A valine on a helix sits at the centre of this site, with side chains from every CDR loop of the starting nanobody gathered around it. It belongs to the target, a response regulator receiver protein from Acidobacteriota.

Target sequence: MSQVLLVDDNPVQLQVREMVLRKAGFSVAIATSAASALVLLRTANQHIGLVITDHIMPGIDGVEFVRRLRASGDPMPVIVLSGLPDAEREYAGLDVAFRVKPFPPEDLIELVRRYKRAENAA

Starting binder: QVQLVESGGRLVQTGGSLRLSCAASGDIFSVTGYGWFRQAPGKEREFVAAIIVDDGLTYYADSVAGRFTISRDNAKNTVALQMNSLKPEDTAIYYCAAWYFDSSGRLTDYWGQGTQVTVSS

Computed backbone of the complex, before any changes:
Amino acid sequence: MSQVLLVDDNPVQLQVREMVLRKAGFSVAIATSAASALVLLRTANQHIGLVITDHIMPGIDGVEFVRRLRASGDPMPVIVLSGLPDAEREYAGLDVAFRVKPFPPEDLIELVRRYKRAENAA
Amino acid sequence: QVQLVESGGRLVQTGGSLRLSCAASGDIFSVTGYGWFRQAPGKEREFVAAIIVDDGLTYYADSVAGRFTISRDNAKNTVALQMNSLKPEDTAIYYCAAWYFDSSGRLTDYWGQGTQVTVSS
């Protein structure tokens, strides 16, 4: 029903994750920057039910992206993928699911399924 | 401050085409993205299309995907909406929007006055 929004400035990672999630049956939207993701969420928020974002991105990074989202009052579920385990502390109080890369495709699919089951039960 | 002025709305027949234009002026160099919204009588304003300044990515509502194209002319500071295969359901006031981040990092929007599009059966 709702889409998953993938936010990542790395086009190879973005394409791979998009393909993985679409093959698993999810509807997927993409953004190559936090700035474009924030615009998309403002315009189509009712159609997006989960955000998966990278931590390291040029300009607005993952922490600042989530901070801006929460400052607007949006409780959107967010999964953060990071190659830097210590970065989890930066998301304290921002209500995210933090996962360390490399993060296997099968685990990503199952994590997204958990959020979709929770969305349907609500 | 950003000012947006829409133009090009008129009466067209079902199956016809129409191009809307939005002229942007003021502090436009801080604008992150532009979009088109529409509002039919008795309905809430709905998203139509968006274009991001930095990467040129475009986004469309499902109801217009494949029929409408948003584009931007950097030299003229205009945003256009090419509307093809028009249907009576496309009848609405079409609004241009612009988004920027304010000093607190919040996404703020500006709106034009709108332009009327009417699609006759």

All structures and outcomes here come from computation, not experiment. Numbering runs sequentially along each chain rather than by an antibody scheme. Residues are the binder's unless marked as the target's, and the parent is the best design so far.

## Design 1

Could threonine in place of Gly105 and glycine in place of Leu107 weaken the interaction?

Prediction: Yes, weaker binding is expected. In the parent's CDR3, Leu107 lies against target Val39 and Arg42, while Gly105 grazes target Arg68. The variant has no reliable placement. Losing leucine's nonpolar surface may be responsible, but so may the added threonine.

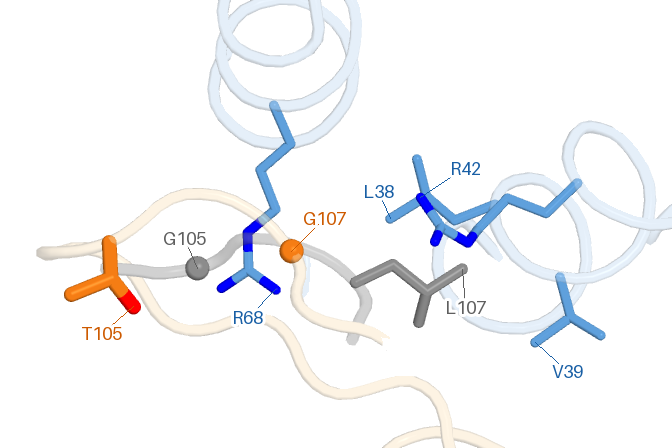
Glycine in place of Leu107 and threonine in place of Gly105 (old side chains gray, new orange), near target Val39, Arg42 and Arg68 (blue). Here and below, any dashes link polar atoms that lie close in one sampled model; a bond that most other predictions lack is treated as absent in the text.

## Design 2

Would threonine in place of Val31 and methionine in place of Ile52 give a better binder?

Prediction: Yes, a better binder in the model, and the new parent. In CDR2, Met52 keeps isoleucine's contacts with target Ser36 and Val39 and also reaches target Leu40, plausibly because it is longer and more flexible. Position 31, in CDR1, makes no lasting contact either way. Elsewhere, Asp54 gains a hydrogen bond to target Ser33 and Leu57 meets target Ile30, while Phe101 leaves target Arg68. Neither replacement can be credited alone.

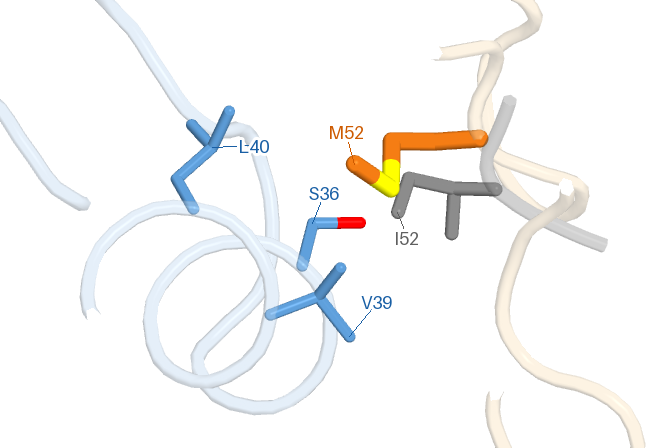
Methionine in place of Ile52, with target Ser36, Val39 and Leu40.

## Design 3

Is isoleucine in place of Leu57, with serine in place of Gly105, an improvement on the parent?

Prediction: No, a step backward. Ile57 in CDR2 still touches target Ile30, and Ser105 hydrogen-bonds to target Arg68, as glycine's backbone does in the parent. Met52, however, loses target Leu40, which may explain the decline.

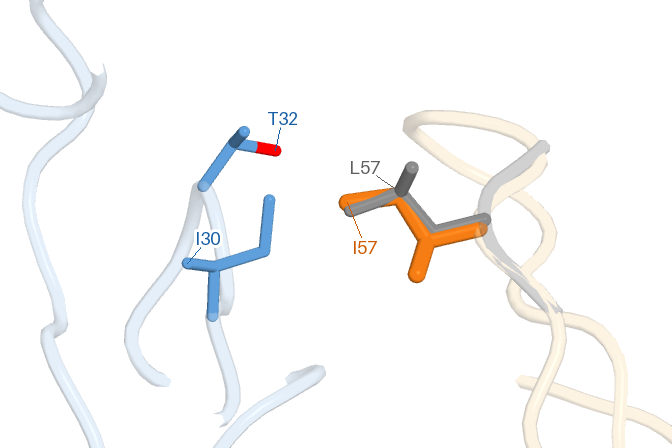
Isoleucine in place of Leu57, with target Ile30 and Thr32.

## Design 4

Could alanine in place of Thr31 and glutamate in place of Asp54 weaken the interaction?

Prediction: Unlikely; they are expected to strengthen it, and both carry forward. Position 31 still has no steady partner, and Glu54 in CDR2 keeps the hydrogen bond to target Ser33. The longer side chain might reach it more comfortably, but the contacts do not explain the gain.

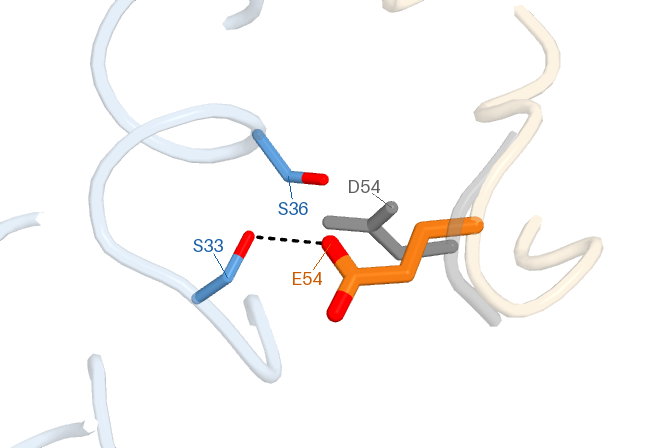
Glutamate in place of Asp54, with target Ser33 and Ser36.

## Design 5

Would isoleucine in place of Leu57 and alanine in place of Tyr59 give a better binder?

Prediction: No, a far worse one, with no dependable modelled pose. The parent's Tyr59, in CDR2, hydrogen-bonds to the backbone of target Ile30 and rests on target Leu40. Alanine lacks both hydroxyl and ring, a likely cost, though Ile57 may contribute.

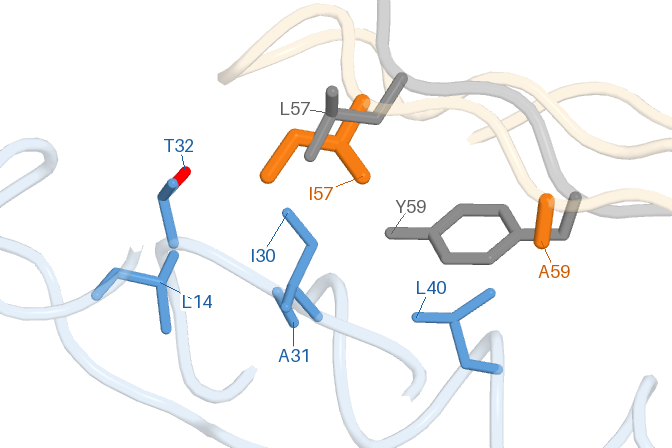
Isoleucine in place of Leu57 and alanine in place of Tyr59, with target Ile30, Thr32 and Leu40.

## Design 6

Does aspartate in place of Gly105, with methionine in place of Leu107, improve on the parent?

Prediction: No, it is a large step backward. Asp105 trades glycine's backbone hydrogen bond to target Arg68 for a salt bridge, and Met107 retains contact with target Val39 and Arg42. These favorable-looking contacts leave the loss unexplained.

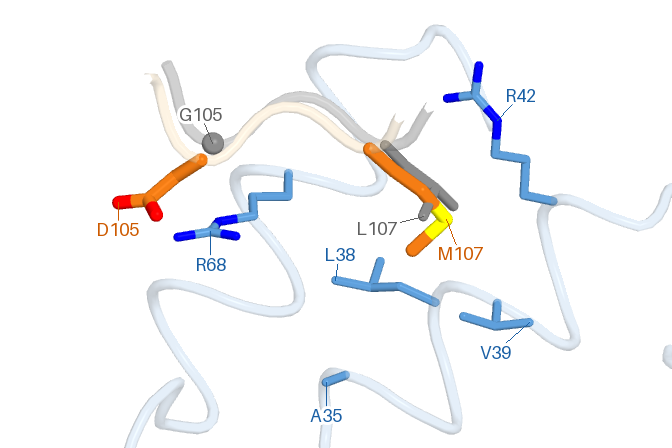
Aspartate in place of Gly105 and methionine in place of Leu107, with target Val39, Arg42 and Arg68.

## Design 7

Could phenylalanine in place of Tyr59 and isoleucine in place of Leu107 weaken the interaction?

Prediction: Yes, predicted binding falls sharply, and the pose becomes uncertain. Phenylalanine lacks the hydroxyl for bonding to target Ile30, while isoleucine branches nearer the backbone and may fit poorly against target Val39 and Arg42. Either small change could matter.

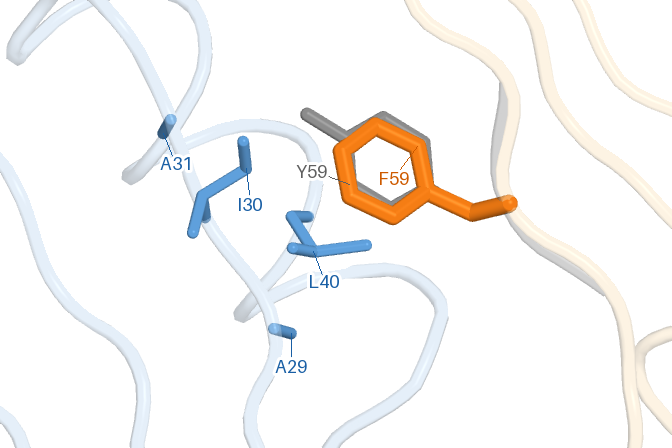
Phenylalanine in place of Tyr59, overlaid on the parent's pose, with target Ile30 and Leu40.

## Design 8

Would glycine in place of Glu54 and aspartate in place of Tyr59 give a better binder?

Prediction: No, a much worse one is expected, without a convincing pose. Glycine removes the side chain that bonds to target Ser33. Aspartate would put a short, charged group where the ring meets target Leu40, probably a poor match for that nonpolar surface.

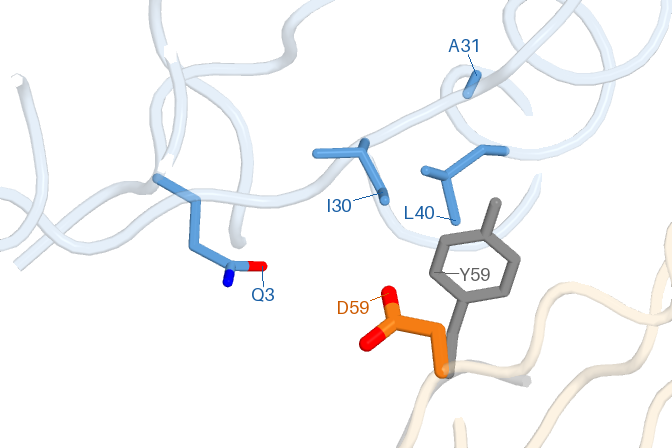
Aspartate in place of Tyr59, overlaid on the parent's pose, with target Ile30 and Leu40.

## Design 9

Is serine in place of Asp55, with leucine in place of Tyr59, an improvement?

Prediction: No, a major setback, with no trustworthy placement. Serine may be too short to keep Asp55's hydrogen bond from CDR2 to target Thr32. Leucine stays hydrophobic, but its side chain cannot hydrogen-bond to target Ile30.

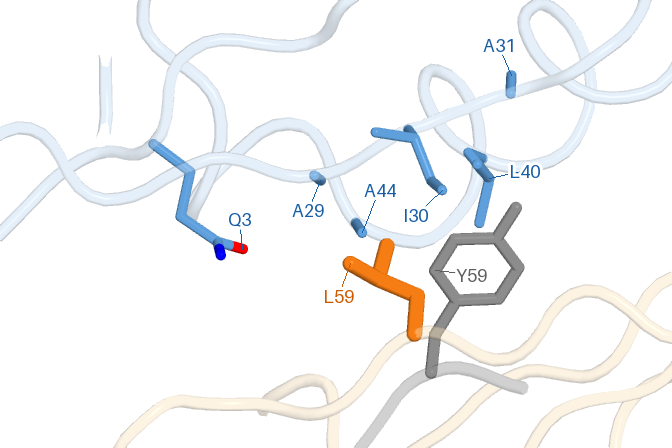
Leucine in place of Tyr59, with target Ile30, Leu40 and Ala44.

## Design 10

Could leucine in place of Met52 and glutamate in place of Leu107 weaken the interaction?

Prediction: Yes, much weaker binding is expected, and no clear pose emerges. Leucine may lack methionine's reach toward target Leu40. Glutamate could in principle pair with target Arg42, but burying its charge beside target Val39 is probably costly.

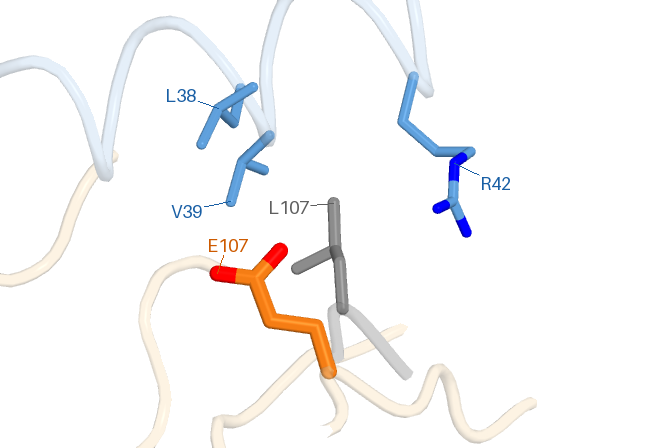
Glutamate in place of Leu107, overlaid on the parent's pose, with target Leu38, Val39 and Arg42.

## Design 11

Would tyrosine in place of Trp99 give a better binder?

Prediction: Yes, computed binding improves, and this becomes the parent. In CDR3, Tyr99 keeps tryptophan's contacts with target Val39 and Thr43 and adds target Arg42. As the only replacement, it earns the credit. The smaller ring perhaps settles more easily beside the arginine.

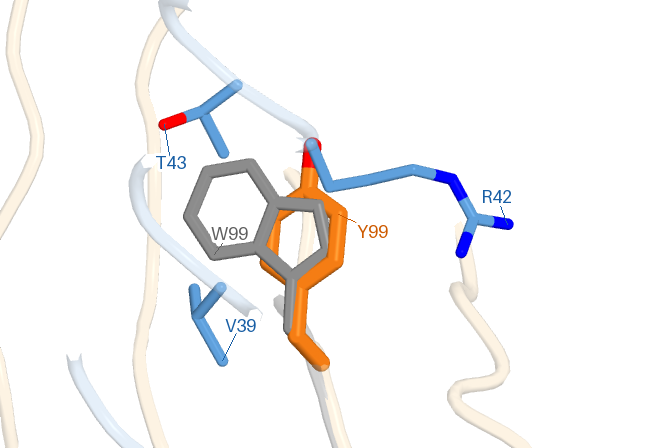
Tyrosine in place of Trp99, with target Val39, Arg42 and Thr43.

## Design 12

Does asparagine in place of Glu54, with methionine in place of Phe101, improve on the parent?

Prediction: No, a step backward. Asn54 hydrogen-bonds to target Thr32 and Ser36 instead of target Ser33. In CDR3, Met101 touches target Ala35 and Leu38, as phenylalanine does. Losing either the acidic group or the flat, rigid ring could be the cause.

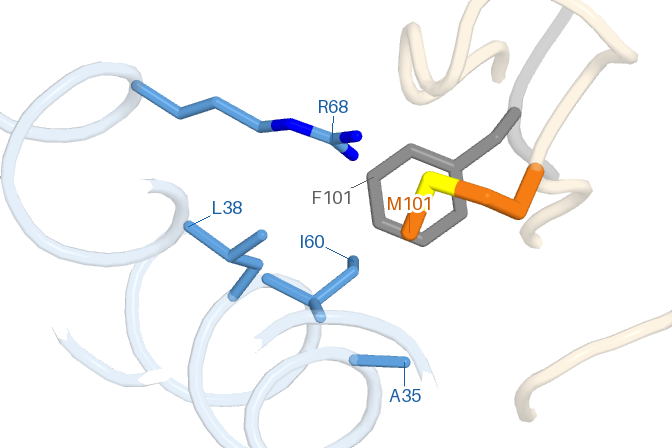
Methionine in place of Phe101, with target Ala35, Leu38, Ile60 and Arg68.

## Design 13

Could isoleucine in place of the binder's Thr32 and tryptophan in place of Asp109 weaken the interaction?

Prediction: Yes, modelled binding is far weaker. In CDR1, Thr32 sits against target Ala35 and Val39, whereas isoleucine only brushes the valine. In CDR3, Trp109 touches target Thr43 but forfeits aspartate's salt bridge to target Arg42. Despite new contacts elsewhere, CDR2 residues lose contacts with target Ile30, Ser33 and Leu40, suggesting that the added bulk shifts the binder.

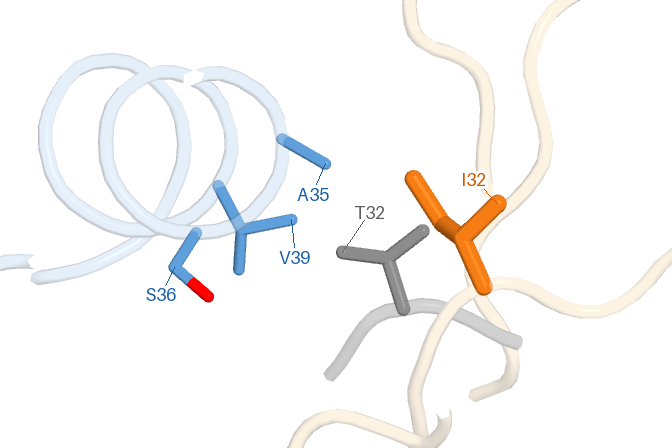
Isoleucine in place of the binder's Thr32, with target Ala35, Ser36 and Val39.

## Design 14

Would serine in place of Asp55 and valine in place of Leu57 give a better binder?

Prediction: No, a far worse one, whose modelled position is unreliable. Both side chains shrink, so Asp55's hydrogen bond to target Thr32 and Leu57's contact with target Ile30 may fall out of reach.

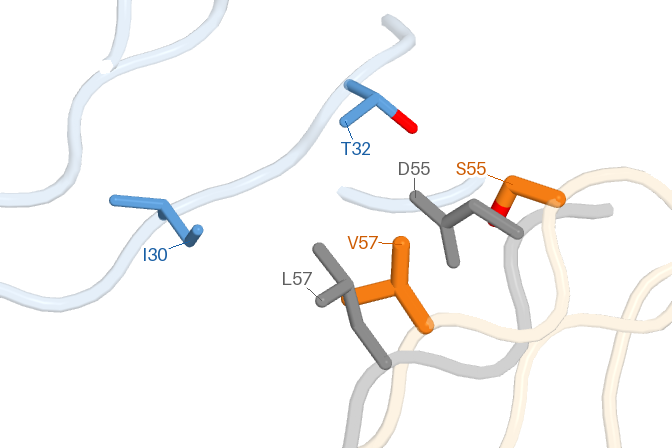
Serine in place of Asp55 and valine in place of Leu57, with target Ile30 and Thr32.

## Design 15

Is histidine in place of Tyr99, with glutamate in place of Asp109, an improvement?

Prediction: No, a large step backward, leaving the pose in doubt. Both parent residues engage target Arg42. Histidine offers a smaller, more polar ring, and glutamate keeps the charge but may misalign the salt bridge.

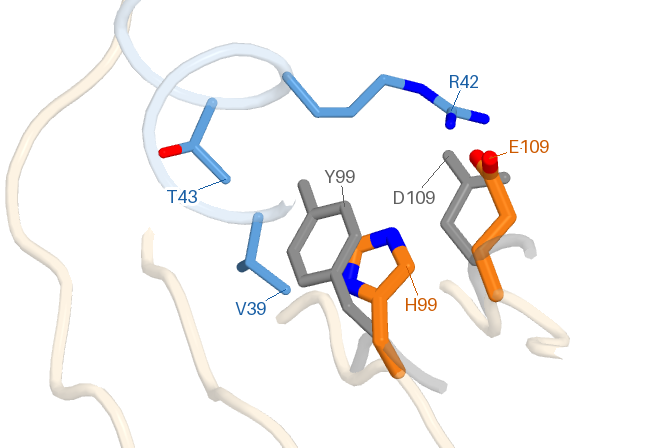
Histidine in place of Tyr99 and glutamate in place of Asp109, overlaid on the parent's pose, with target Val39, Arg42 and Thr43.

## Design 16

Could arginine in place of Tyr99 and asparagine in place of Gly105 weaken the interaction?

Prediction: Yes, a severe weakening is expected, with no credible pose. Arg99 would bring like charge beside target Arg42. Asparagine may disfavor the loop shape that lets Gly105's backbone bond to target Arg68.

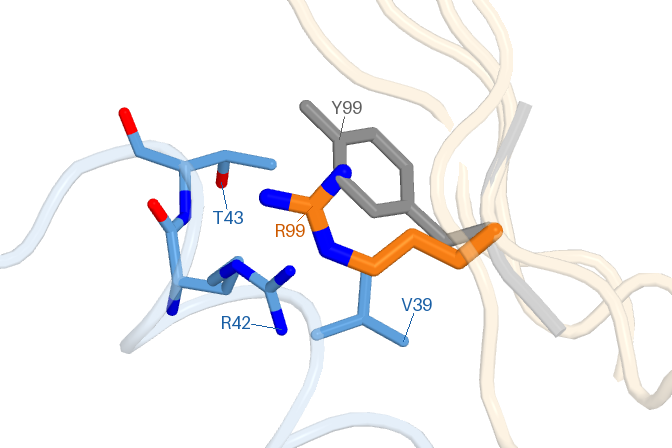
Arginine in place of Tyr99, overlaid on the parent's pose, with target Val39, Arg42 and Thr43.

## What this target wants

Design 11 is the best overall, with a confidently modelled interface and far better predicted binding than the start. It carries Ala31, Met52, Glu54 and Tyr99.

Final binder: QVQLVESGGRLVQTGGSLRLSCAASGDIFSATGYGWFRQAPGKEREFVAAIMVEDGLTYYADSVAGRFTISRDNAKNTVALQMNSLKPEDTAIYYCAAYYFDSSGRLTDYWGQGTQVTVSS

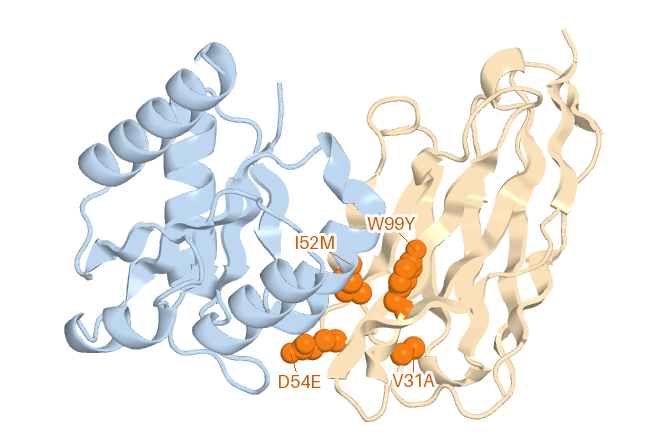
The final complex, with the target pale blue, the binder pale orange and side chains that differ from the start as orange spheres.

The predictions favor largely nonpolar cover for the helix around target Val39: compact Thr32, long Met52, aromatic Tyr99 and Phe101, and Leu107, with framework Phe37 and Phe47 against target Thr43. Target Arg42 is best met by Tyr99 and Leu107 alongside it and a salt bridge from Asp109.

Around that core, they favor Tyr59 and Leu57 at target Ile30, acidic Glu54 and Asp55 bonding to target Ser33 and Thr32, and glycine at 105 beside target Arg68.

They disfavor charge at 59 or 107, arginine or histidine at 99, shorter side chains at 55 and 57, and added bulk at 32, 105 or 109. Every design replacing Leu57, Tyr59, Gly105 or Leu107 fares worse, even with similar residues. These cautions all come from paired replacements; only the preference for tyrosine over tryptophan at 99 is isolated.